# Redesigning a nanobody against the phthalate 4,5-dioxygenase reductase subunit, swap by swap

The target is the phthalate 4,5-dioxygenase oxygenase reductase subunit, possibly just one domain of it.

Target sequence: MKKIEINSTITINDSSNNSLLETLEDQGIIAESQCRNGDCGSCRCTLVSGEVSYSTFPLAFLAPNEILPCVCKAETSLVIKDLNYQLLNDRKTKNDSK

Starting nanobody, numbered straight along the chain: QVQLVETGGGLVQTGGSLRLSCKASGRTLSLYAFGWFRQAPGKERDFVAKIGWSGSDTTYADSVKGRFTISRDNASNMVYLLMNNLKPEDTAVYYCAAFLLRVRPSPDYPPRLYWGQGTQVTVSS

Predicted starting complex, target first:
Amino acid sequence: MKKIEINSTITINDSSNNSLLETLEDQGIIAESQCRNGDCGSCRCTLVSGEVSYSTFPLAFLAPNEILPCVCKAETSLVIKDLNYQLLNDRKTKNDSK
Amino acid sequence: QVQLVETGGGLVQTGGSLRLSCKASGRTLSLYAFGWFRQAPGKERDFVAKIGWSGSDTTYADSVKGRFTISRDNASNMVYLLMNNLKPEDTAVYYCAAFLLRVRPSPDYPPRLYWGQGTQVTVSS
């Protein structure tokens, strides 16, 4: 069983062979995404530790240690940061400050 | 850790054909997907085609679909781009690229993306 720590705030278990994005979604963590094929980069985050594998040659620009959860999967337990997400049962909006 | 050398560029008339070749060398080439990109003068490098390890998972830019075919020969470590029905707007330097499909963070992290030197394709009207 692999553990995924997100933004130093949430840890989830990954027992699937799904993409990282799908694994997050199954746990109620709705990461930003648009293309889901590695082309737009909306799902990008930073891999702090662990190893991922890609299902395709992603076309989005990636800075060092950036990964695309929509087209990769965890090969080990991971620590990731800089993920933009909302929780499913608390889908805060940009208007929370109004 | 991976070297890519493109050949096969040149001058061709509109409607003509060329085949570009990319010789890949290095360890564990099965861990890489490959692609072709191109850069016209004054423009950014644009995607043309990509191919996965199996050789059957291909993707093309809309501008080249139906005219270009990417293939790979794993026995010779060659990646090909067959370009048919060439147009003046296809004029560019064409680059072979390799993308490492397994990634971990490391202080001695190898490049995940490798490029060849490029080969010029010029399509005259």

The structures here are modelled and the outcomes come from computed scores of the interface, not from measured affinities, so whether any of these designs really binds is unknown.

## Step 1: F34I, G35Y and V103Y

We began with two neighbors in CDR1, F34I and G35Y, and one CDR3 swap, V103Y. Carrying all three, the binder was predicted to bind far worse than the working design, which stayed as it was.

In the starting model, F34 and G35 only grazed the target's F57. Y35 now packed on F57 and L59, and Y103 reached L47, N65 and I67 while keeping its backbone hydrogen bond with V52. Elsewhere, F37 lost L59, A97 lost F57, and K50 lost its hydrogen bond to T56. One inference is that the bulky Y35 disturbed its neighbors, but the trio can't be separated.

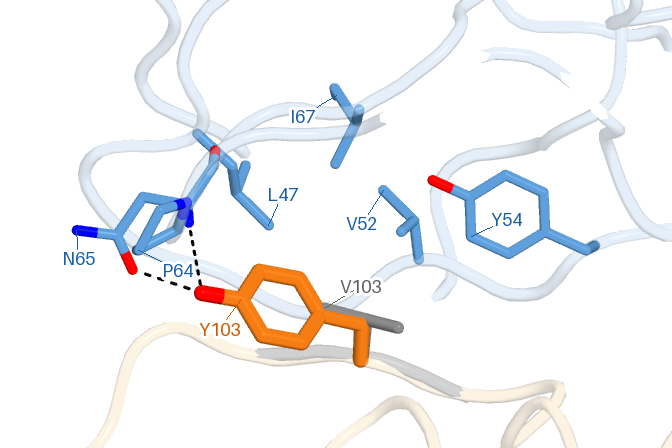
Close-up of V103Y, with the old side chain gray, the new one orange, and target residues L47, V52, Y54, P64, N65 and I67 blue. Only one of the repeated predictions is pictured each time, with dashes for its possible hydrogen bonds; the text counts only contacts that most of the models share.

## Step 2: K50N, R102D and L113G

Next came K50N in CDR2, with R102D and L113G in CDR3. With these swaps, predicted binding weakened greatly, and none was kept.

In the working design, K50 hydrogen-bonded to the target's T56 and to the backbone of F57, and also packed on F57. R102 formed salt bridges with E51 and E75, and L113 packed on F57. The model gave no reliable placement for the new trio. A plausible reason is that charge pairing and nonpolar packing were given up together, though no single swap can be blamed.

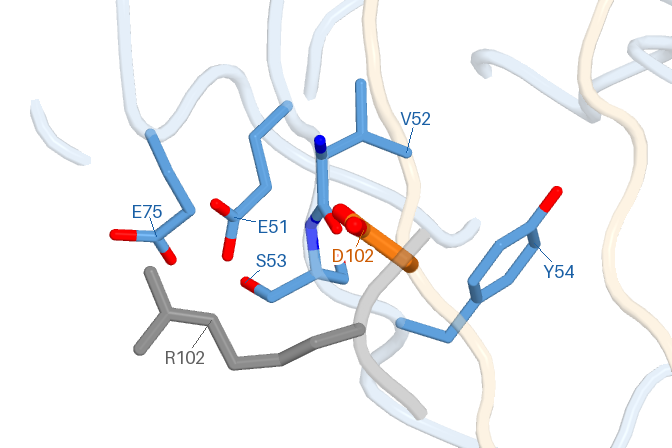
Close-up of R102D, laid onto the earlier design's pose, with target residues E51, V52, S53, Y54 and E75.

## Step 3: F34L, K50N and R104Y

K50N returned, now beside F34L in CDR1 and R104Y in CDR3. The likely effect of this trio was much weaker binding, by prediction, and the working design stood.

Before the swaps, F34 skimmed F57, K50 held T56 and F57, and R104 packed on the target's E51. Afterward the binder could not be placed with confidence. Asparagine is shorter than lysine and uncharged, so it may not have replaced K50's contacts. That remains an inference, since three positions moved at once.

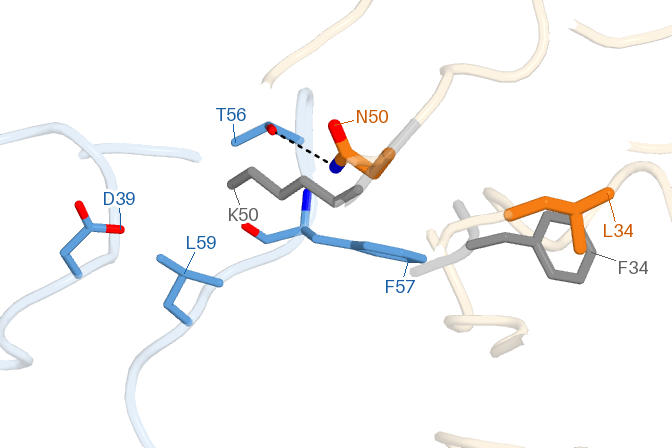
Close-up of K50N and F34L, with target residues D39, T56, F57 and L59.

## Step 4: G35A, F99L and R102H

This step paired G35A in CDR1 with two CDR3 swaps, F99L and R102H. Relative to the working design, they made the predicted interaction with the target much weaker, so all three were dropped.

Here the contacts looked respectable. A35 packed on F57, and L99 still packed on Y54, F57 and P58, just as F99 had. H102 traded the arginine's salt bridges for a hydrogen bond to E51 and packing on E51 and E75. The binder's R112 lost its hydrogen bond to the backbone of E66. Leucine lacks the aromatic ring F99 set against Y54 and F57, which may have mattered, but the test doesn't isolate it.

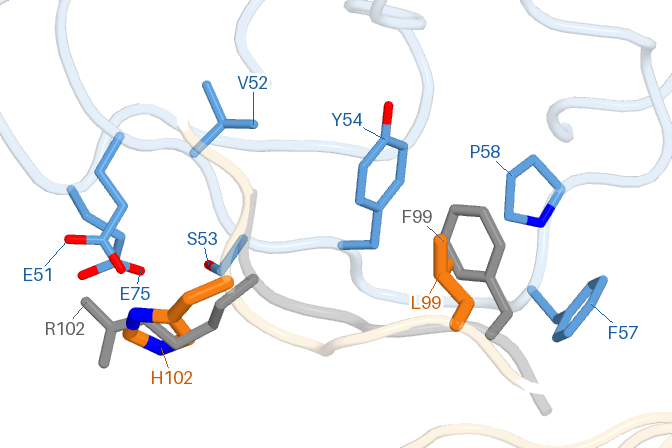
Close-up of R102H and F99L, with target residues E51, V52, S53, Y54, F57, P58 and E75.

## Step 5: L31D

A single swap this time: L31D, in CDR1. Carrying it, the binder was predicted to bind about as well as the working design, and L31 was retained.

Neither the leucine nor the aspartate made a steady contact with the target. A nonpolar side chain became a negatively charged one, yet the prediction hardly moved, presumably because the position sits away from the interface.

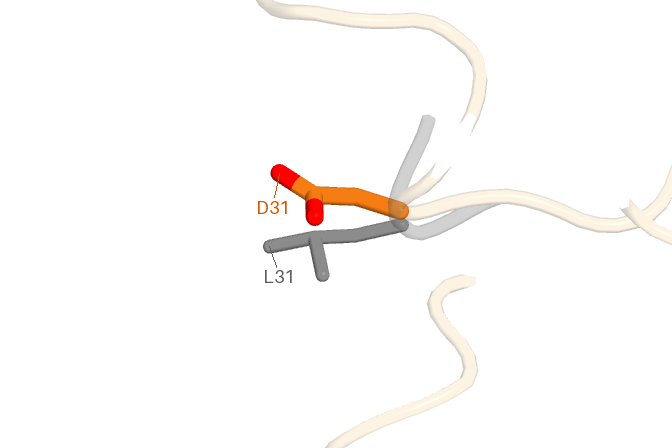
Close-up of L31D, where no target residue is close enough to be drawn.

## Step 6: K50L, A97S and R102K

Now K50L in CDR2 joined A97S and R102K in CDR3. With these swaps, binding was predicted to weaken greatly, and the working design carried on unchanged.

K50 had been hydrogen-bonding to T56 and to the backbone of F57, A97 had packed on F57, and R102 had paired with E51 and E75. The new version had no dependable pose. Leucine keeps some nonpolar bulk at position 50 but can't form the lysine side chain's hydrogen bonds, which is one possible reason for the drop.

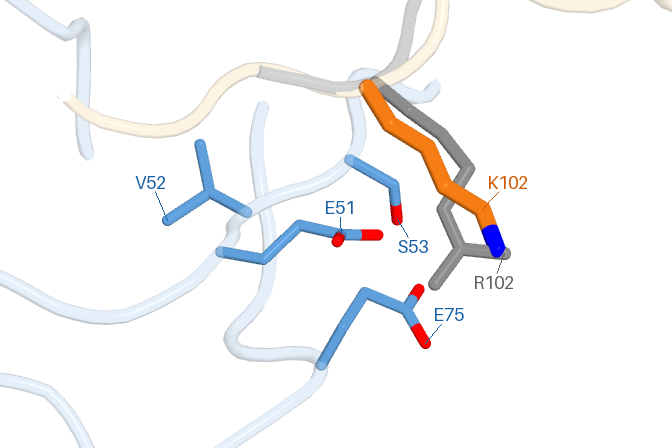
Close-up of R102K, with target residues E51, V52, S53 and E75.

## Step 7: L101I

L101I changed one nonpolar CDR3 residue into another. The likely effect was binding neither stronger nor weaker, by prediction, and L101 stayed.

The backbone hydrogen bond between position 101 and the target's Y54 survived, although the side chain no longer packed on Y54. K50 picked up a salt bridge with D39. The similar size and polarity of the two residues probably helped keep the result level.

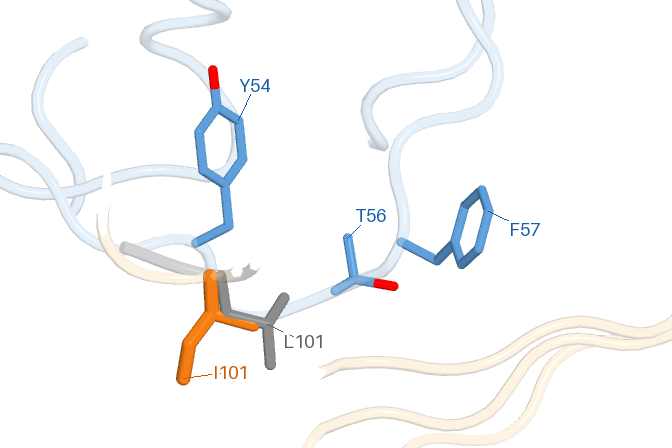
Close-up of L101I, with target residues Y54, T56 and F57.

## Step 8: S30G, P105A and R112Y

Three swaps again: S30G in CDR1, then P105A and R112Y in CDR3. Relative to the working design, they made the predicted interaction with the target stronger, and all three were carried forward.

Position 30 touched nothing before or after. A105 kept the proline's packing on L47, V48 and S49 and added a backbone hydrogen bond with G50. Y112 exchanged the arginine's hydrogen bond to the backbone of E66 for one to the backbone of L62, and packed on L62 as well. Those added contacts offer a reasonable explanation, but credit can't be divided among the three.

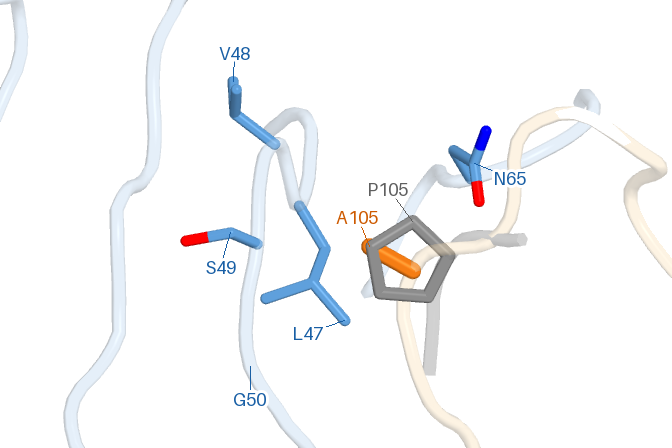
Close-up of P105A, with target residues L47, V48, S49, G50 and N65.

## Step 9: F34M, A97Y and Y109G

On that updated design, F34M in CDR1 was combined with A97Y and Y109G in CDR3. Carrying them, the binder was predicted to bind far worse than the working design, and they were set aside.

A97 had packed on the target's F57, Y109 had packed on P64, and F34 had brushed F57. The model found no convincing arrangement for the replacements. Tyrosine is much larger than alanine, so crowding near F57 is one possible cause. Y109G also removed a whole aromatic side chain, and the two effects remain tangled.

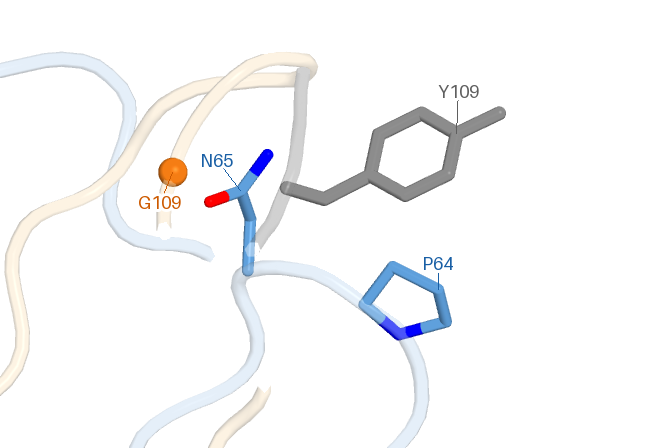
Close-up of Y109G, laid onto the earlier design's pose, with target residues P64 and N65.

## Step 10: V103H

V103H stood alone, in the middle of CDR3. With this swap, predicted binding improved, and H103 became part of the working design.

The listed contacts were identical: a backbone hydrogen bond with the target's V52, and packing on Y54. Histidine is polar and aromatic where valine is neither, but the contacts don't show how that helped. Because nothing else changed, the gain does belong to this swap.

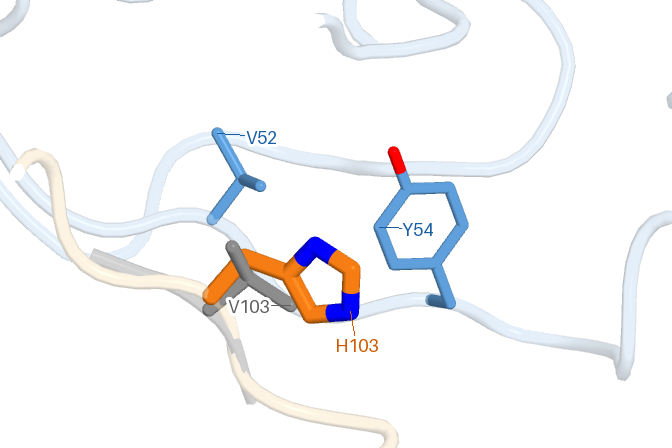
Close-up of V103H, with target residues V52 and Y54.

## Step 11: W53K, L100N and P111I

W53K in CDR2 was followed by L100N and P111I in CDR3. The likely effect of the trio was stronger binding, by prediction, and all three were kept.

None of these positions held a steady contact with the target, before or after. The one recorded change was next door, where L101 now packed on T56 as well as Y54. That is thin evidence for the improvement, so the contacts leave it largely unexplained, and the three swaps share the credit.

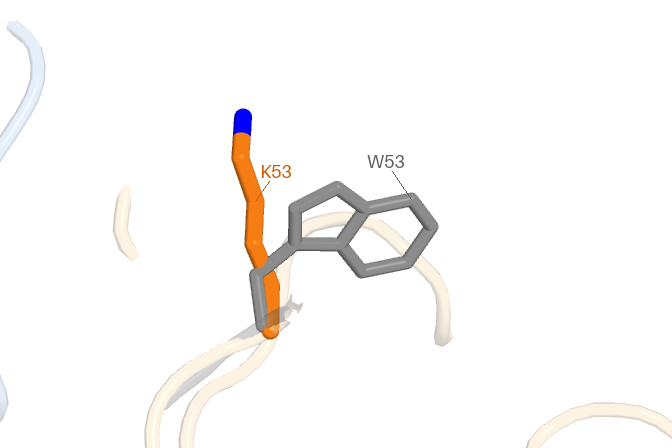
Close-up of W53K, where no target residue is close enough to be drawn.

## Step 12: G35E

Position 35 in CDR1 came back by itself as G35E. Relative to the working design, it made the predicted interaction with the target far weaker, and G35 was retained.

E35 packed on F57, which the glycine had only skimmed. In exchange, F37 lost its packing on F57 and L59, and K50 lost its hydrogen bond to T56. A larger, negatively charged side chain beside nonpolar residues probably upset that cluster.

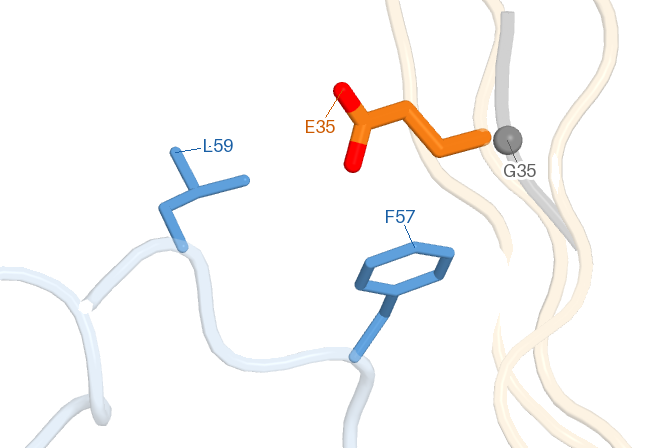
Close-up of G35E, with target residues F57 and L59.

## Step 13: R102Y, R104D and Y109D

Three CDR3 residues changed together: R102Y, R104D and Y109D. Carrying them, the binder was predicted to bind about as well as the working design, which was left alone.

That sits oddly with the contacts. Both arginines had formed salt bridges with the target's E51. Y102 instead packed on S53 and E75, while D104 placed a like charge near E51. D109 lost Y109's packing on P64 and N65, L101 lost T56, and S106 lost its backbone hydrogen bond to N65. The contacts alone would not have suggested a level result.

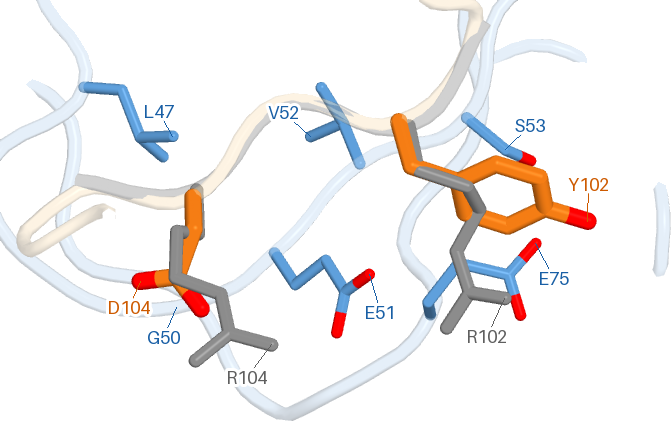
Close-up of R102Y and R104D, with target residues L47, G50, E51, V52, S53 and E75.

## Step 14: R102K

R102K was now tried alone in CDR3. With this swap, predicted binding held steady, and R102 stayed in place.

R102 had a salt bridge with E51 and packed on S53. K102 made only light contact with E51, V52, S53 and E75. Both side chains are positively charged, which may be enough near these acidic residues. It also makes R102K a less likely culprit in step 6, though the surrounding design had changed since then.

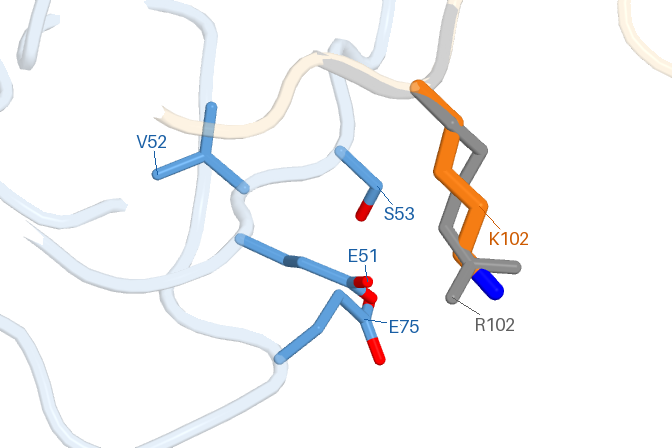
Close-up of R102K, with target residues E51, V52, S53 and E75.

## Step 15: R104L

R104L, also alone in CDR3, took away a positive charge. The likely effect was binding neither stronger nor weaker, by prediction, and R104 was kept.

The arginine had both packed on the target's E51 and formed a salt bridge with it. L104 kept the packing and lost the charge pairing. The inference is that this salt bridge contributed little to the predicted result.

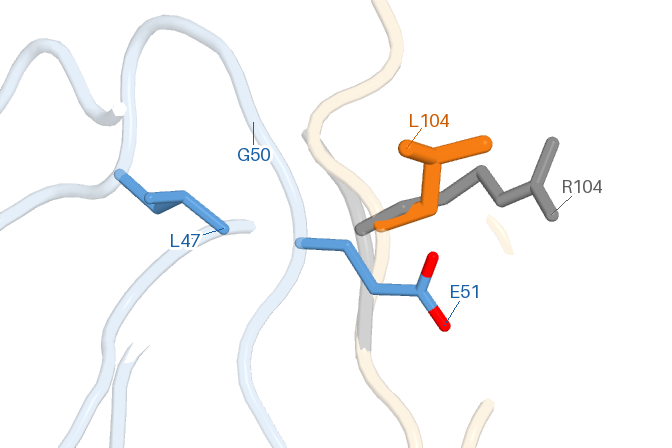
Close-up of R104L, with target residues L47, G50 and E51.

## Step 16: K50F, L101F and S106N

K50F in CDR2 was joined by L101F and S106N in CDR3. Relative to the working design, they made the predicted interaction with the target much weaker, and none survived.

At stake were K50's contacts with T56 and F57, L101's backbone hydrogen bond with Y54 and packing on Y54 and T56, and S106's backbone hydrogen bond to N65. No trustworthy pose emerged. Phenylalanine can't supply lysine's charge or side-chain hydrogen bonds, a likely but unisolated part of the loss.

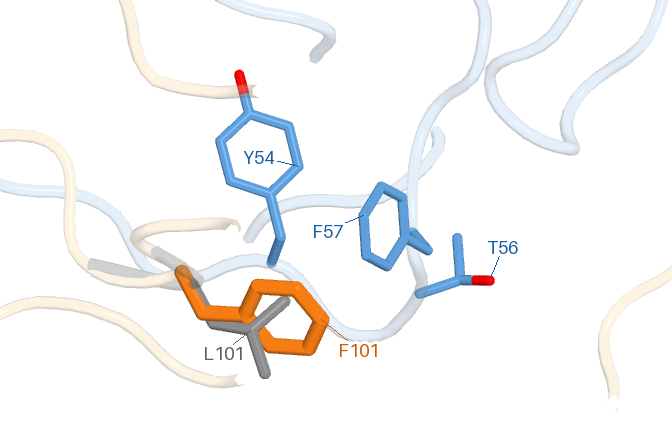
Close-up of L101F, with target residues Y54, T56 and F57.

## Step 17: T28D, H103V and A105V

T28D, near CDR1, came with two CDR3 swaps, H103V and A105V. Carrying them, the binder was predicted to bind worse than the working design, so H103 and A105 remained.

Position 28 had no steady contact either way. V103 and V105 kept every contact listed for the residues they replaced, and the only recorded loss was S106's backbone hydrogen bond to N65. Undoing the swap that helped in step 10 may account for part of the drop, but the trio doesn't prove it.

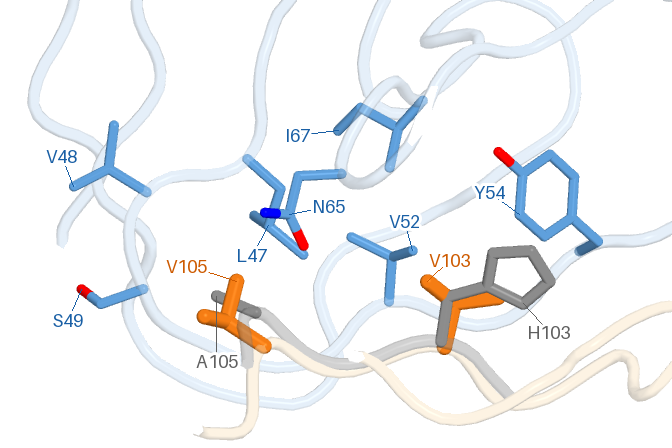
Close-up of A105V and H103V, with target residues L47, V48, S49, V52, Y54, N65 and I67.

## Step 18: F34V, G35A and A97F

F34V and G35A in CDR1 met A97F in CDR3. With these swaps, binding was predicted to weaken greatly, and the working design held its place.

All three positions lie near the target's F57: A97 packed on it, while F34 and G35 barely reached it. The changed binder had no settled placement. Phenylalanine is far bulkier than alanine, so crowding is again possible, with no way to single it out.

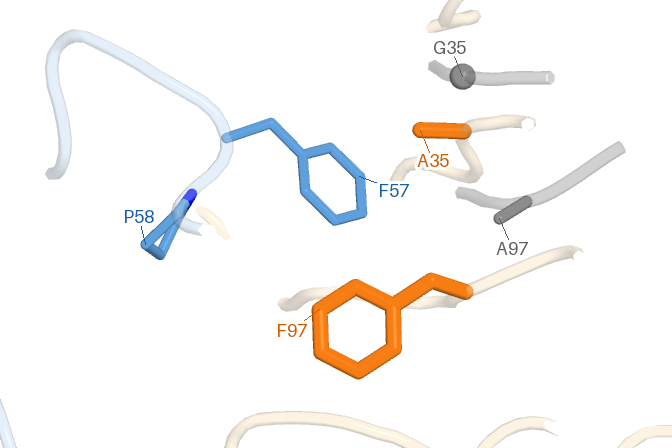
Close-up of A97F and G35A, with target residues F57 and P58.

## Step 19: F99P, L101F and R104G

Three CDR3 swaps made up this step: F99P, L101F and R104G. The likely effect was much weaker binding, by prediction, and all were rejected.

P99 still packed on Y54, F57 and P58, but F101 lost the backbone hydrogen bond with Y54 and merely skimmed V52 and S53. G104 lost both contacts with E51. K50 exchanged its hydrogen bond to T56 for new contacts with N37 and D39. The lost backbone hydrogen bond is a plausible reason, though the swaps came together.

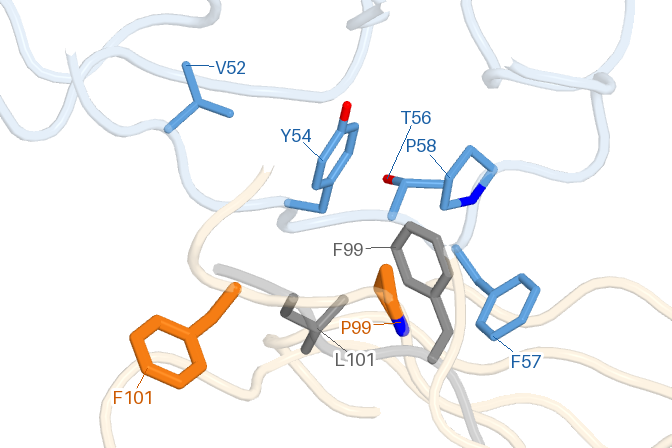
Close-up of F99P and L101F, with target residues V52, Y54, T56, F57 and P58.

## The overall best design

The best design was the one reached at step 11, carrying S30G, W53K, L100N, V103H, P105A, P111I and R112Y. It was predicted to bind far better than the start, with a confidently modelled interface.

Final sequence: QVQLVETGGGLVQTGGSLRLSCKASGRTLGLYAFGWFRQAPGKERDFVAKIGKSGSDTTYADSVKGRFTISRDNASNMVYLLMNNLKPEDTAVYYCAAFNLRHRASPDYPIYLYWGQGTQVTVSS

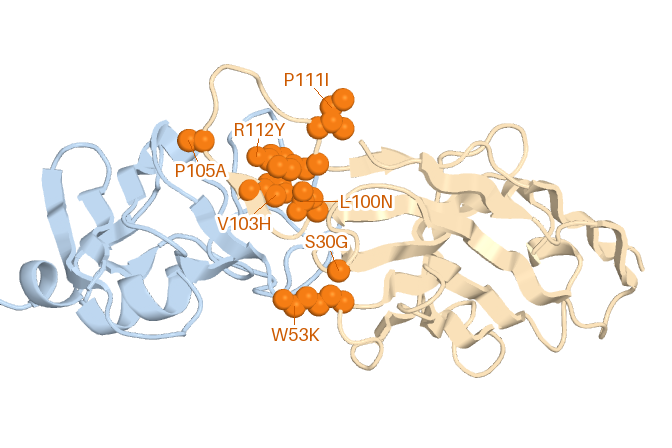
The whole final complex, with the target pale blue, the binder pale orange, and the side chains that differ from the start as orange spheres.

## What this target wants from a binder

The predictions favor a nonpolar cluster around the target's F57, built from the binder's A33, F37, A97, F99 and L113, with F47 on nearby L59. Position 35 is best left as glycine: glutamate alone was very costly, and tyrosine and alanine appeared only in much weaker combinations. Position 97 favors alanine, though serine, tyrosine and phenylalanine were never tested alone. The same doubt covers F99, whose leucine and proline replacements both came in losing groups.

K50 suits its spot, where it can hydrogen-bond to T56 and the backbone of F57. Asparagine, leucine and phenylalanine there all belonged to much weaker groups.

Along the target's V52 and Y54, CDR3 should keep its backbone hydrogen bonds from positions 101 and 103. Leucine or isoleucine served at 101, while phenylalanine appeared only in failing groups. Histidine at 103 is the best-supported single gain. At 105, small alanine looks suitable beside L47, V48 and S49, and tyrosine at 112 can reach L62, but both arrived in a group.

Salt bridges to E51 look optional: R102K and R104L each left the prediction level. What the predictions advise against is crowding or charging the space beside F57, or giving up K50, in pursuit of extra contacts. More contacts did not reliably mean stronger predicted binding.